Client: The target is the Transposase IS200-like domain-containing protein.

Target sequence: MVYNPKKHNRKSIRLKGYDYTQKGKYFITICCQDRAHLWGEIIEGKLYLNDAGKMIERWYQCLNTKFEDIECGPYIVMPNHFHAIIINKGQTVTVHSCPTESPKQSQNRTIEKADKTKNNQIKKNQERKNQSEVGGNQSVSPYEHPKNKQKRTAPPKKINQRNRPTALPKVIQWFKTMTTNEYIRGVKQLGWSKFRKRVWQRNYWEHIIRTEQSYKKIEEYIHNNPQNWQKDRLR

Starting binder: MDIDLEGVTFHTTFDLIFDYQAERDDDDDDDDDDDDSMKIVRLAMDLFYYFLLNDGSPKELAKIILKIIEKN

Backbone model:
Amino acid sequence: MVYNPKKHNRKSIRLKGYDYTQKGKYFITICCQDRAHLWGEIIEGKLYLNDAGKMIERWYQCLNTKFEDIECGPYIVMPNHFHAIIINKGQTVTVHSCPTESPKQSQNRTIEKADKTKNNQIKKNQERKNQSEVGGNQSVSPYEHPKNKQKRTAPPKKINQRNRPTALPKVIQWFKTMTTNEYIRGVKQLGWSKFRKRVWQRNYWEHIIRTEQSYKKIEEYIHNNPQNWQKDRLR
Amino acid sequence: MDIDLEGVTFHTTFDLIFDYQAERDDDDDDDDDDDDSMKIVRLAMDLFYYFLLNDGSPKELAKIILKIIEKN
Repeated sequence: MVYNPKKHNRKSIRLKGYDYTQKGKYFITICCQDRAHLWGEIIEGKLYLNDAGKMIERWYQCLNTKFEDIECGPYIVMPNHFHAIIINKGQTVTVHSCPTESPKQSQNRTIEKADKTKNNQIKKNQERKNQSEVGGNQSVSPYEHPKNKQKRTAPPKKINQRNRPTALPKVIQWFKTMTTNEYIRGVKQLGWSKFRKRVWQRNYWEHIIRTEQSYKKIEEYIHNNPQNWQKDRLR
Repeated sequence: MDIDLEGVTFHTTFDLIFDYQAERDDDDDDDDDDDDSMKIVRLAMDLFYYFLLNDGSPKELAKIILKIIEKN
């Protein structure tokens, strides 16, 4: 096979025209800044997450709650990076097609929809975005994951409007923001290791999974990560 | 960056890319999405995905990644 960088590199990580809002499955990689081992350690091929690593797992599992059209696939929290298959289920057929918002009179956040989407309708997130600066920013309430109600419920919604499909970049940005904010609180309150500048490196790397065979290969790669951890590269 | 190619696995090739990225992504003032190092990492990751998913040789992938890293 002739190697062709342009052909093999058709997806730009910043290509906003690429349709990350449609039904699809994505192999995602996010790496810690400075190769920092923030999430745990591997001893003889076995992964041992610390409390921060368990927090990463919890926020990953919250994606479905935050984004009703997102499903959480196989994943691994490695000491210095994170792999996952994130599944966009596509917009559900509007359960009630009216192009408008009328019906719900909105009091009913909705049990029926939750039924279908399995997400509650949270909405969101807002972080104005935040400030991702490291270290000092705690716009979001601490401890949001477990009791996450600090915010009064229901902001009107500036986040994630229900009738817009969820784009992968928004998912990743939300995940990085929430995990970073809780990590900062952990540094201040729980003795977690300090980090330099940011928790995660900029960007993330994705691959669109187009076949079941690719899905299985990626899942196997993810599952074998701890056993194949290379001690020589860990600095 | 001398890597012993005997016994190279896909996890080794990921580590090569990650090390390259980490050495160049320690600054974050005004990151520009068109940063050359990020494009090089994107290329290397796309090659990694292609080889992983098409039963490619991790040894051949490592040779290619090392050439790309050496030139950049």

Consultant: The structures and outcomes here all come from computer prediction, not from an assay.

Client: Which way does affinity shift with the binder substitutions p.Thr9Val and p.Phe18His together?

Consultant: Sharply downward, by prediction. Binder Thr9, in a loop, only grazes target Gln230, while Phe18 in helix 1 rests against target Cys31, Arg35 and Asn80. The mutant has no reliable placement. A more polar ring may suit that patch poorly, but neither substitution can be blamed alone.

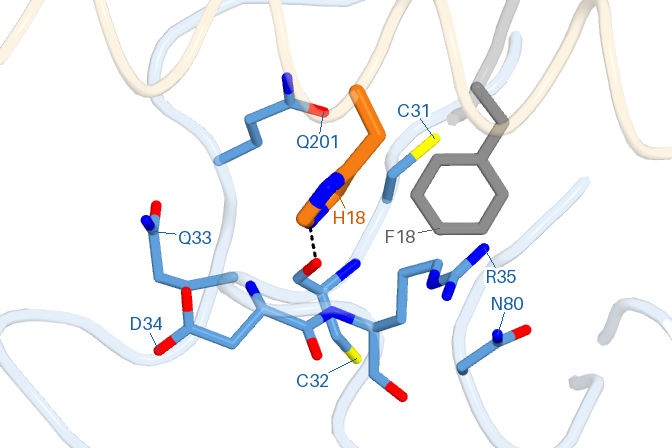
The p.Phe18His site near target Cys31, Arg35 and Asn80, with the old side chain gray, the new one orange and target residues blue. Each close-up shows one of several predicted models, with close polar atoms joined by dashes; the text goes by what most predictions agree on, which may be fewer bonds.

Client: I need a binder at least as good as the working design, still the starting sequence. Does p.Arg42Met clear that bar?

Consultant: No, it is predicted to fall far short. Binder Arg42 in helix 2 lies against target Ile13 and Trp205, forms a salt bridge with target Glu206 and hydrogen bonds to its backbone. Methionine can make neither polar interaction, which may be why no dependable complex emerges.

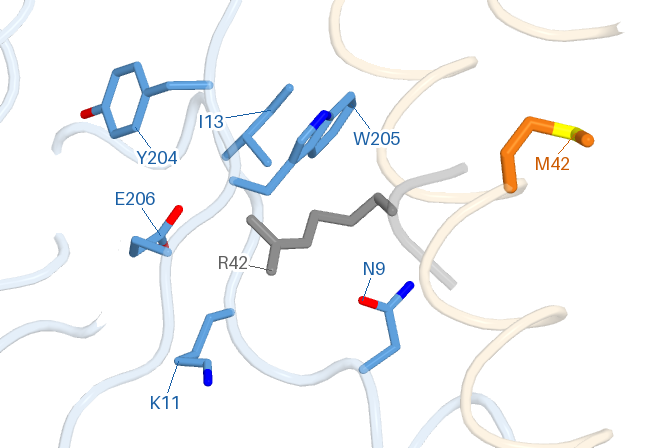
The p.Arg42Met site with target Ile13, Trp205 and Glu206.

Client: Does binding get worse or better with p.Asp35Glu?

Consultant: Much worse, the prediction says. Neither acid makes a lasting target contact from this helix 2 position. Yet the binder shifts: its Gln21 loses a hydrogen bond to target Trp205, its Asp31 a salt bridge to target Arg202, and its Arg42 contact with target Ile13. The local contacts don't explain the shift.

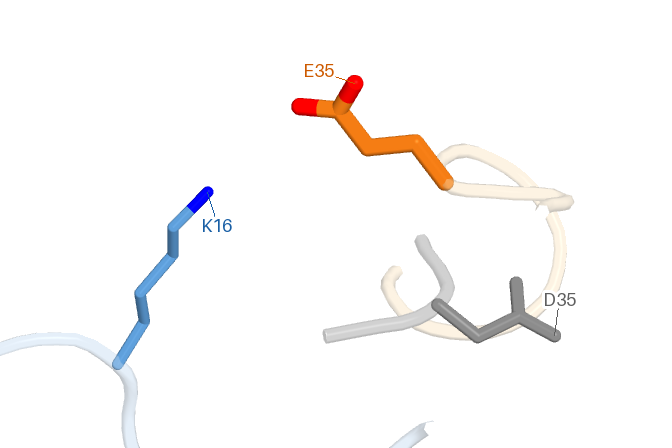
The p.Asp35Glu site with target Lys16.

Client: Where do p.Phe18Thr and p.Asp25Glu together send affinity?

Consultant: Predicted affinity drops steeply, and the binder's position becomes uncertain. Threonine is small and polar beside the ring that covers target Cys31. Binder Asp25, in a loop, pairs with target Arg198 and Arg202; glutamate keeps the charge but reaches farther. Either substitution, or both, could be responsible.

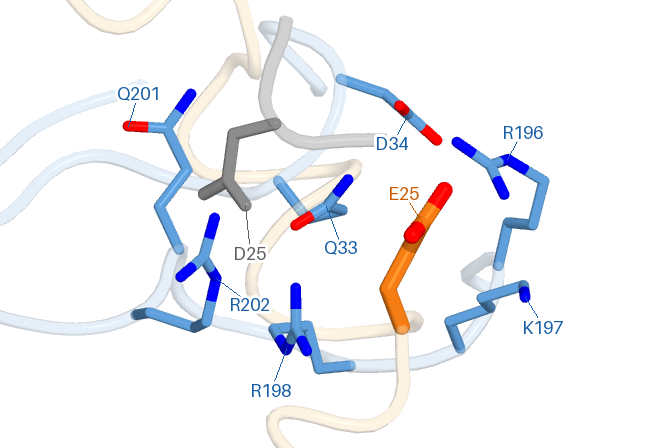
The p.Asp25Glu site with target Gln33, Arg198, Gln201 and Arg202.

Client: Does p.Leu52Gln at least match the working design?

Consultant: No, it is expected to fall well below it. Binder Leu52 in helix 2 sits against target Tyr221, and the mutant cannot be placed with confidence. A polar amide is probably a poorer partner for that aromatic ring.

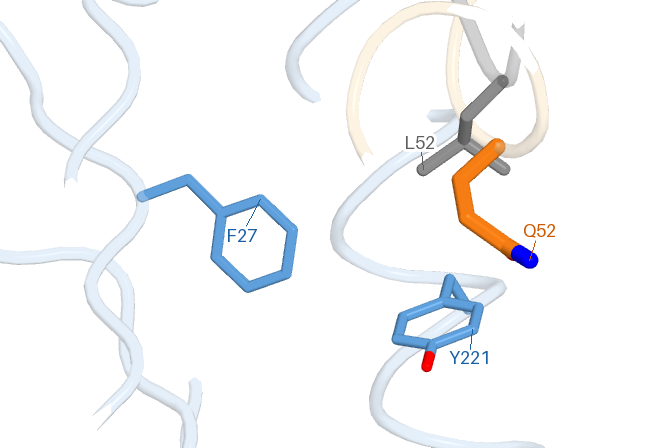
The p.Leu52Gln site with target Phe27 and Tyr221.

Client: Is binding worse or better with p.His11Tyr?

Consultant: Better, as modelled, so this mutant becomes the working design. Binder His11 in helix 1 touches target Tyr221, Asn225 and Asn228 and hydrogen bonds to Asn225. Tyrosine keeps those neighbours, adds target Asn224 and bonds instead to the backbone of Tyr221. Its longer, hydroxyl-tipped side chain seems to fit this helical surface more fully.

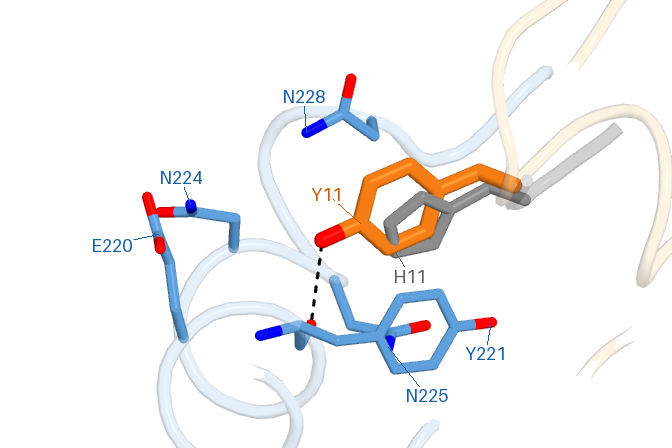
The p.His11Tyr site with target Tyr221, Asn224, Asn225 and Asn228.

Client: In which direction do p.Asp27Leu and p.Tyr49Trp together move affinity?

Consultant: Far downward in the prediction, with no trustworthy arrangement. Binder Asp27, in the loop, has a backbone hydrogen bond to target Lys197, and binder Tyr49 in helix 2 nestles against target Phe27, Glu206 and His207. Tryptophan may be too bulky, or leucine may unsettle the loop; this mutant cannot separate the two.

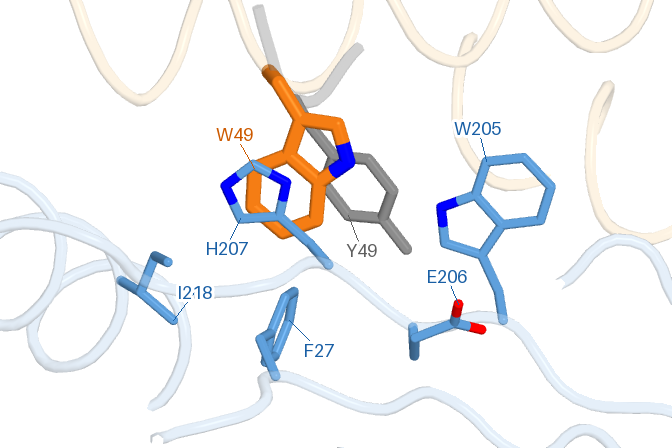
The p.Tyr49Trp site with target Phe27, Glu206 and His207.

Client: Is the p.Asp36Pro mutant as good as the working design?

Consultant: No, it is predicted to miss by a wide margin. Binder Asp36 in helix 2 has no consistent target partner, so lost contacts at that position don't explain why the mutant lacks a convincing placement.

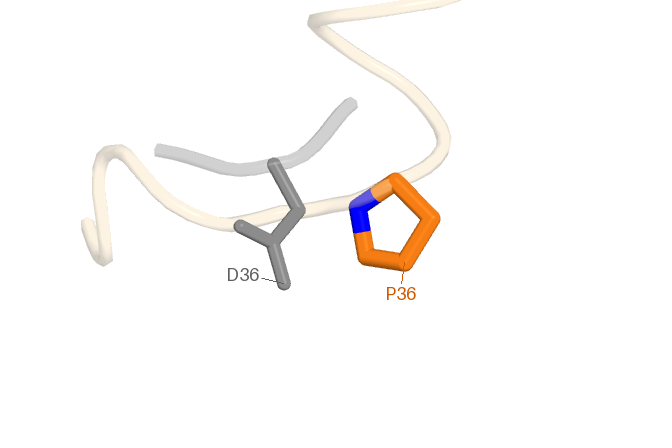
The p.Asp36Pro site, with no target residue close enough to draw.

Client: Does p.Leu53Gly weaken or strengthen binding?

Consultant: It greatly weakens predicted binding. Binder Leu53 in helix 2 fits against target His207, Ser214, Lys217 and Ile218, with a backbone hydrogen bond to Lys217. Glycine removes the side chain and may loosen the helix, and no clear binding mode remains.

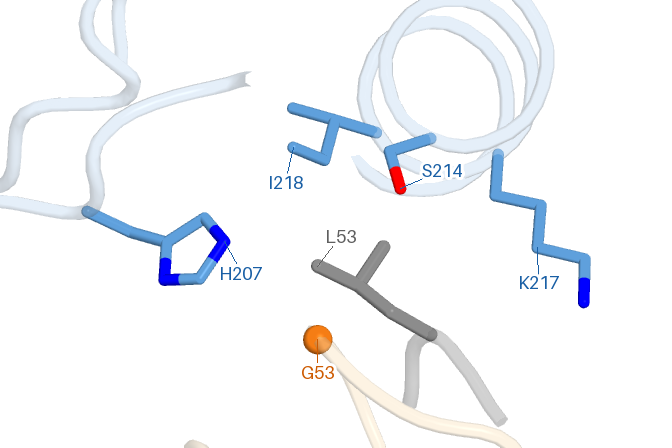
The p.Leu53Gly site with target His207, Ser214, Lys217 and Ile218.

Client: Which way does p.Arg42Leu shift affinity?

Consultant: Computed affinity falls a long way, and the complex is poorly defined. Binder Arg42 sits near the like charge of target Arg14, but removing that repulsion also sacrifices the salt bridge and hydrogen bond to target Glu206. As with methionine, hydrophobic bulk appears unable to replace them.

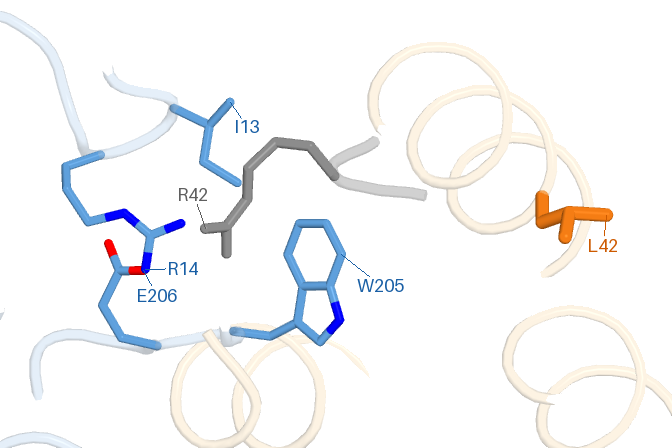
The p.Arg42Leu site with target Arg14, Trp205 and Glu206.

Client: Does p.Phe10Pro with p.Phe18Met meet the bar set by the working design?

Consultant: Yes, it is predicted to surpass it, and both substitutions are carried forward. At binder position 10 in helix 1, either residue only brushes target Tyr221. Binder Met18 keeps the contact with target Cys31 but gives up those with Arg35 and Asn80. Unlike histidine or threonine it stays nonpolar, which may matter, though the contacts don't explain the gain and neither substitution earns sole credit.

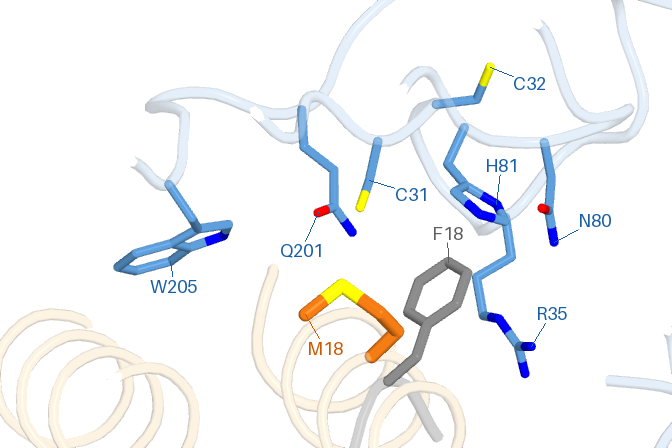
The p.Phe18Met site with target Cys31, Arg35 and Asn80.

Client: On this working design, is binding worse or better with p.Asp36Pro?

Consultant: Most likely neither; predicted binding is about the same, and Asp36 stays. Neither residue holds a target contact. The same substitution is very costly in the earlier design, so its effect seems to depend on the rest of the binder.

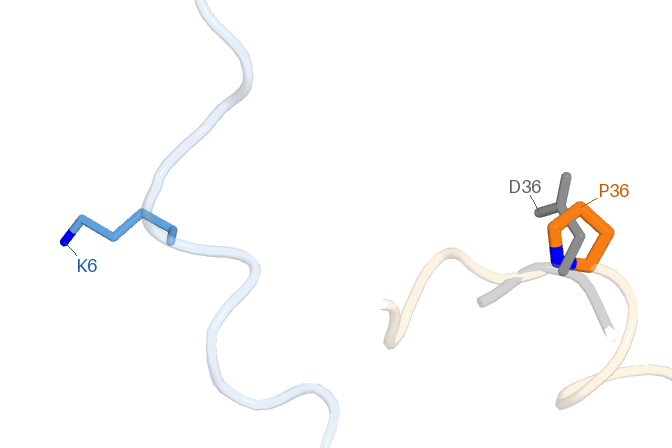
The p.Asp36Pro site with target Lys6.

Client: What direction does affinity take with p.Tyr11Ala?

Consultant: Downward, by prediction. Binder Ala11 reaches only target Asn228, losing Tyr221, Asn224 and Asn225. The binder shifts, so its Thr9 engages target Asn228 and its Pro10 settles on target Tyr221. Meanwhile its Gln21 loses packing against target Gln201 and Trp205, and its Asp25 the salt bridge to target Arg198. This suggests the large ring helps hold helix 1 in position.

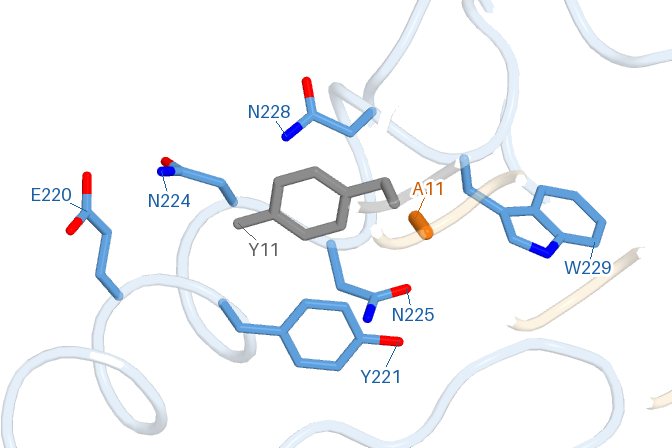
The p.Tyr11Ala site with target Tyr221, Asn224, Asn225 and Asn228.

Client: Does p.Asp30Glu keep up with the working design?

Consultant: No, it is expected to fall short. Binder Asp30, in the loop, has no stable target contact. The longer glutamate just reaches target Arg202, while binder Arg42 loses touch with target Ile13, apparently a poor exchange.

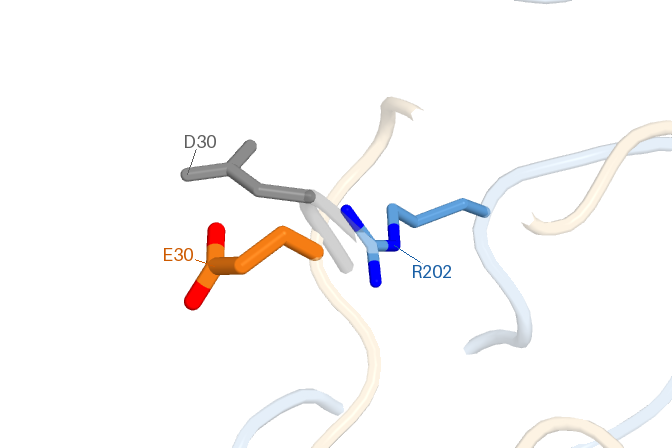
The p.Asp30Glu site with target Arg202.

Client: Is binding worse or better when p.Asp30Glu comes with p.Asp36Pro?

Consultant: Worse, as modelled. Binder Glu30 again skims target Arg202, and binder Pro36 has no steady partner. Binder Pro10 gains packing against target Tyr221, but binder Asp25 loses its salt bridge to target Arg198, and binder Arg42 loses both target Ile13 and its hydrogen bond to the Glu206 backbone. Given the single mutants, glutamate is the likelier cause.

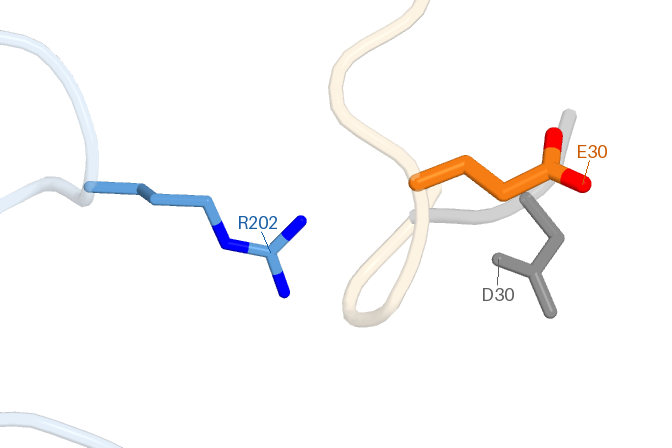
The p.Asp30Glu site in the double mutant, with target Arg202.

Client: Which design is best overall?

Consultant: The one carrying p.Phe10Pro, p.His11Tyr and p.Phe18Met. It is predicted to bind far better than the start, with a confidently modelled interface.

Its sequence: MDIDLEGVTPYTTFDLIMDYQAERDDDDDDDDDDDDSMKIVRLAMDLFYYFLLNDGSPKELAKIILKIIEKN

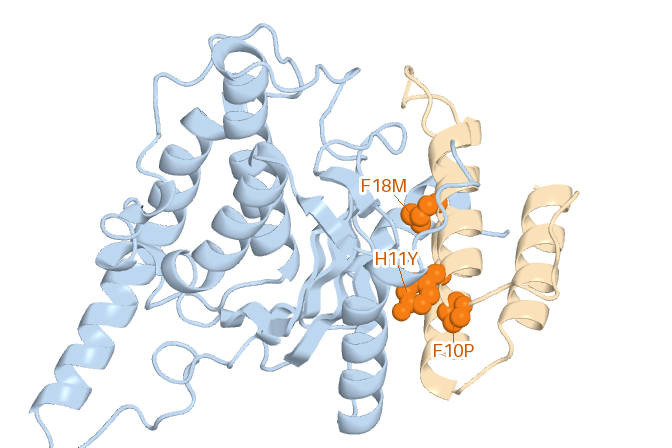
The whole final complex, target pale blue and binder pale orange, with side chains that differ from the start as orange spheres.

Client: What does this target want from a binder?

Consultant: In binder helix 1, the predictions favor tyrosine at 11, against target Tyr221 and the nearby asparagines, and probably a nonpolar residue at 18 on target Cys31. Binder Phe14 covers target Thr29, His81 and His83, binder Asp15 and Asp19 pair with target Arg35, and binder Gln21 bonds to target Gln201 and Trp205, though none of these is varied.

In helix 2, they favor arginine at 42 for target Glu206, leucine at 52 for target Tyr221, leucine at 53 for target His207 and Ile218, and tentatively tyrosine at 49. Binder Met38, Val41 and Met45, also unvaried, give target Trp205 a hydrophobic surface.

They disfavor neutralizing binder position 42, shrinking 11 or 53, and making 52 polar. They also prefer aspartate to glutamate at 30 and at 35, which pairs with target Arg10 in the final design, so keeping the charge does not make a substitution safe.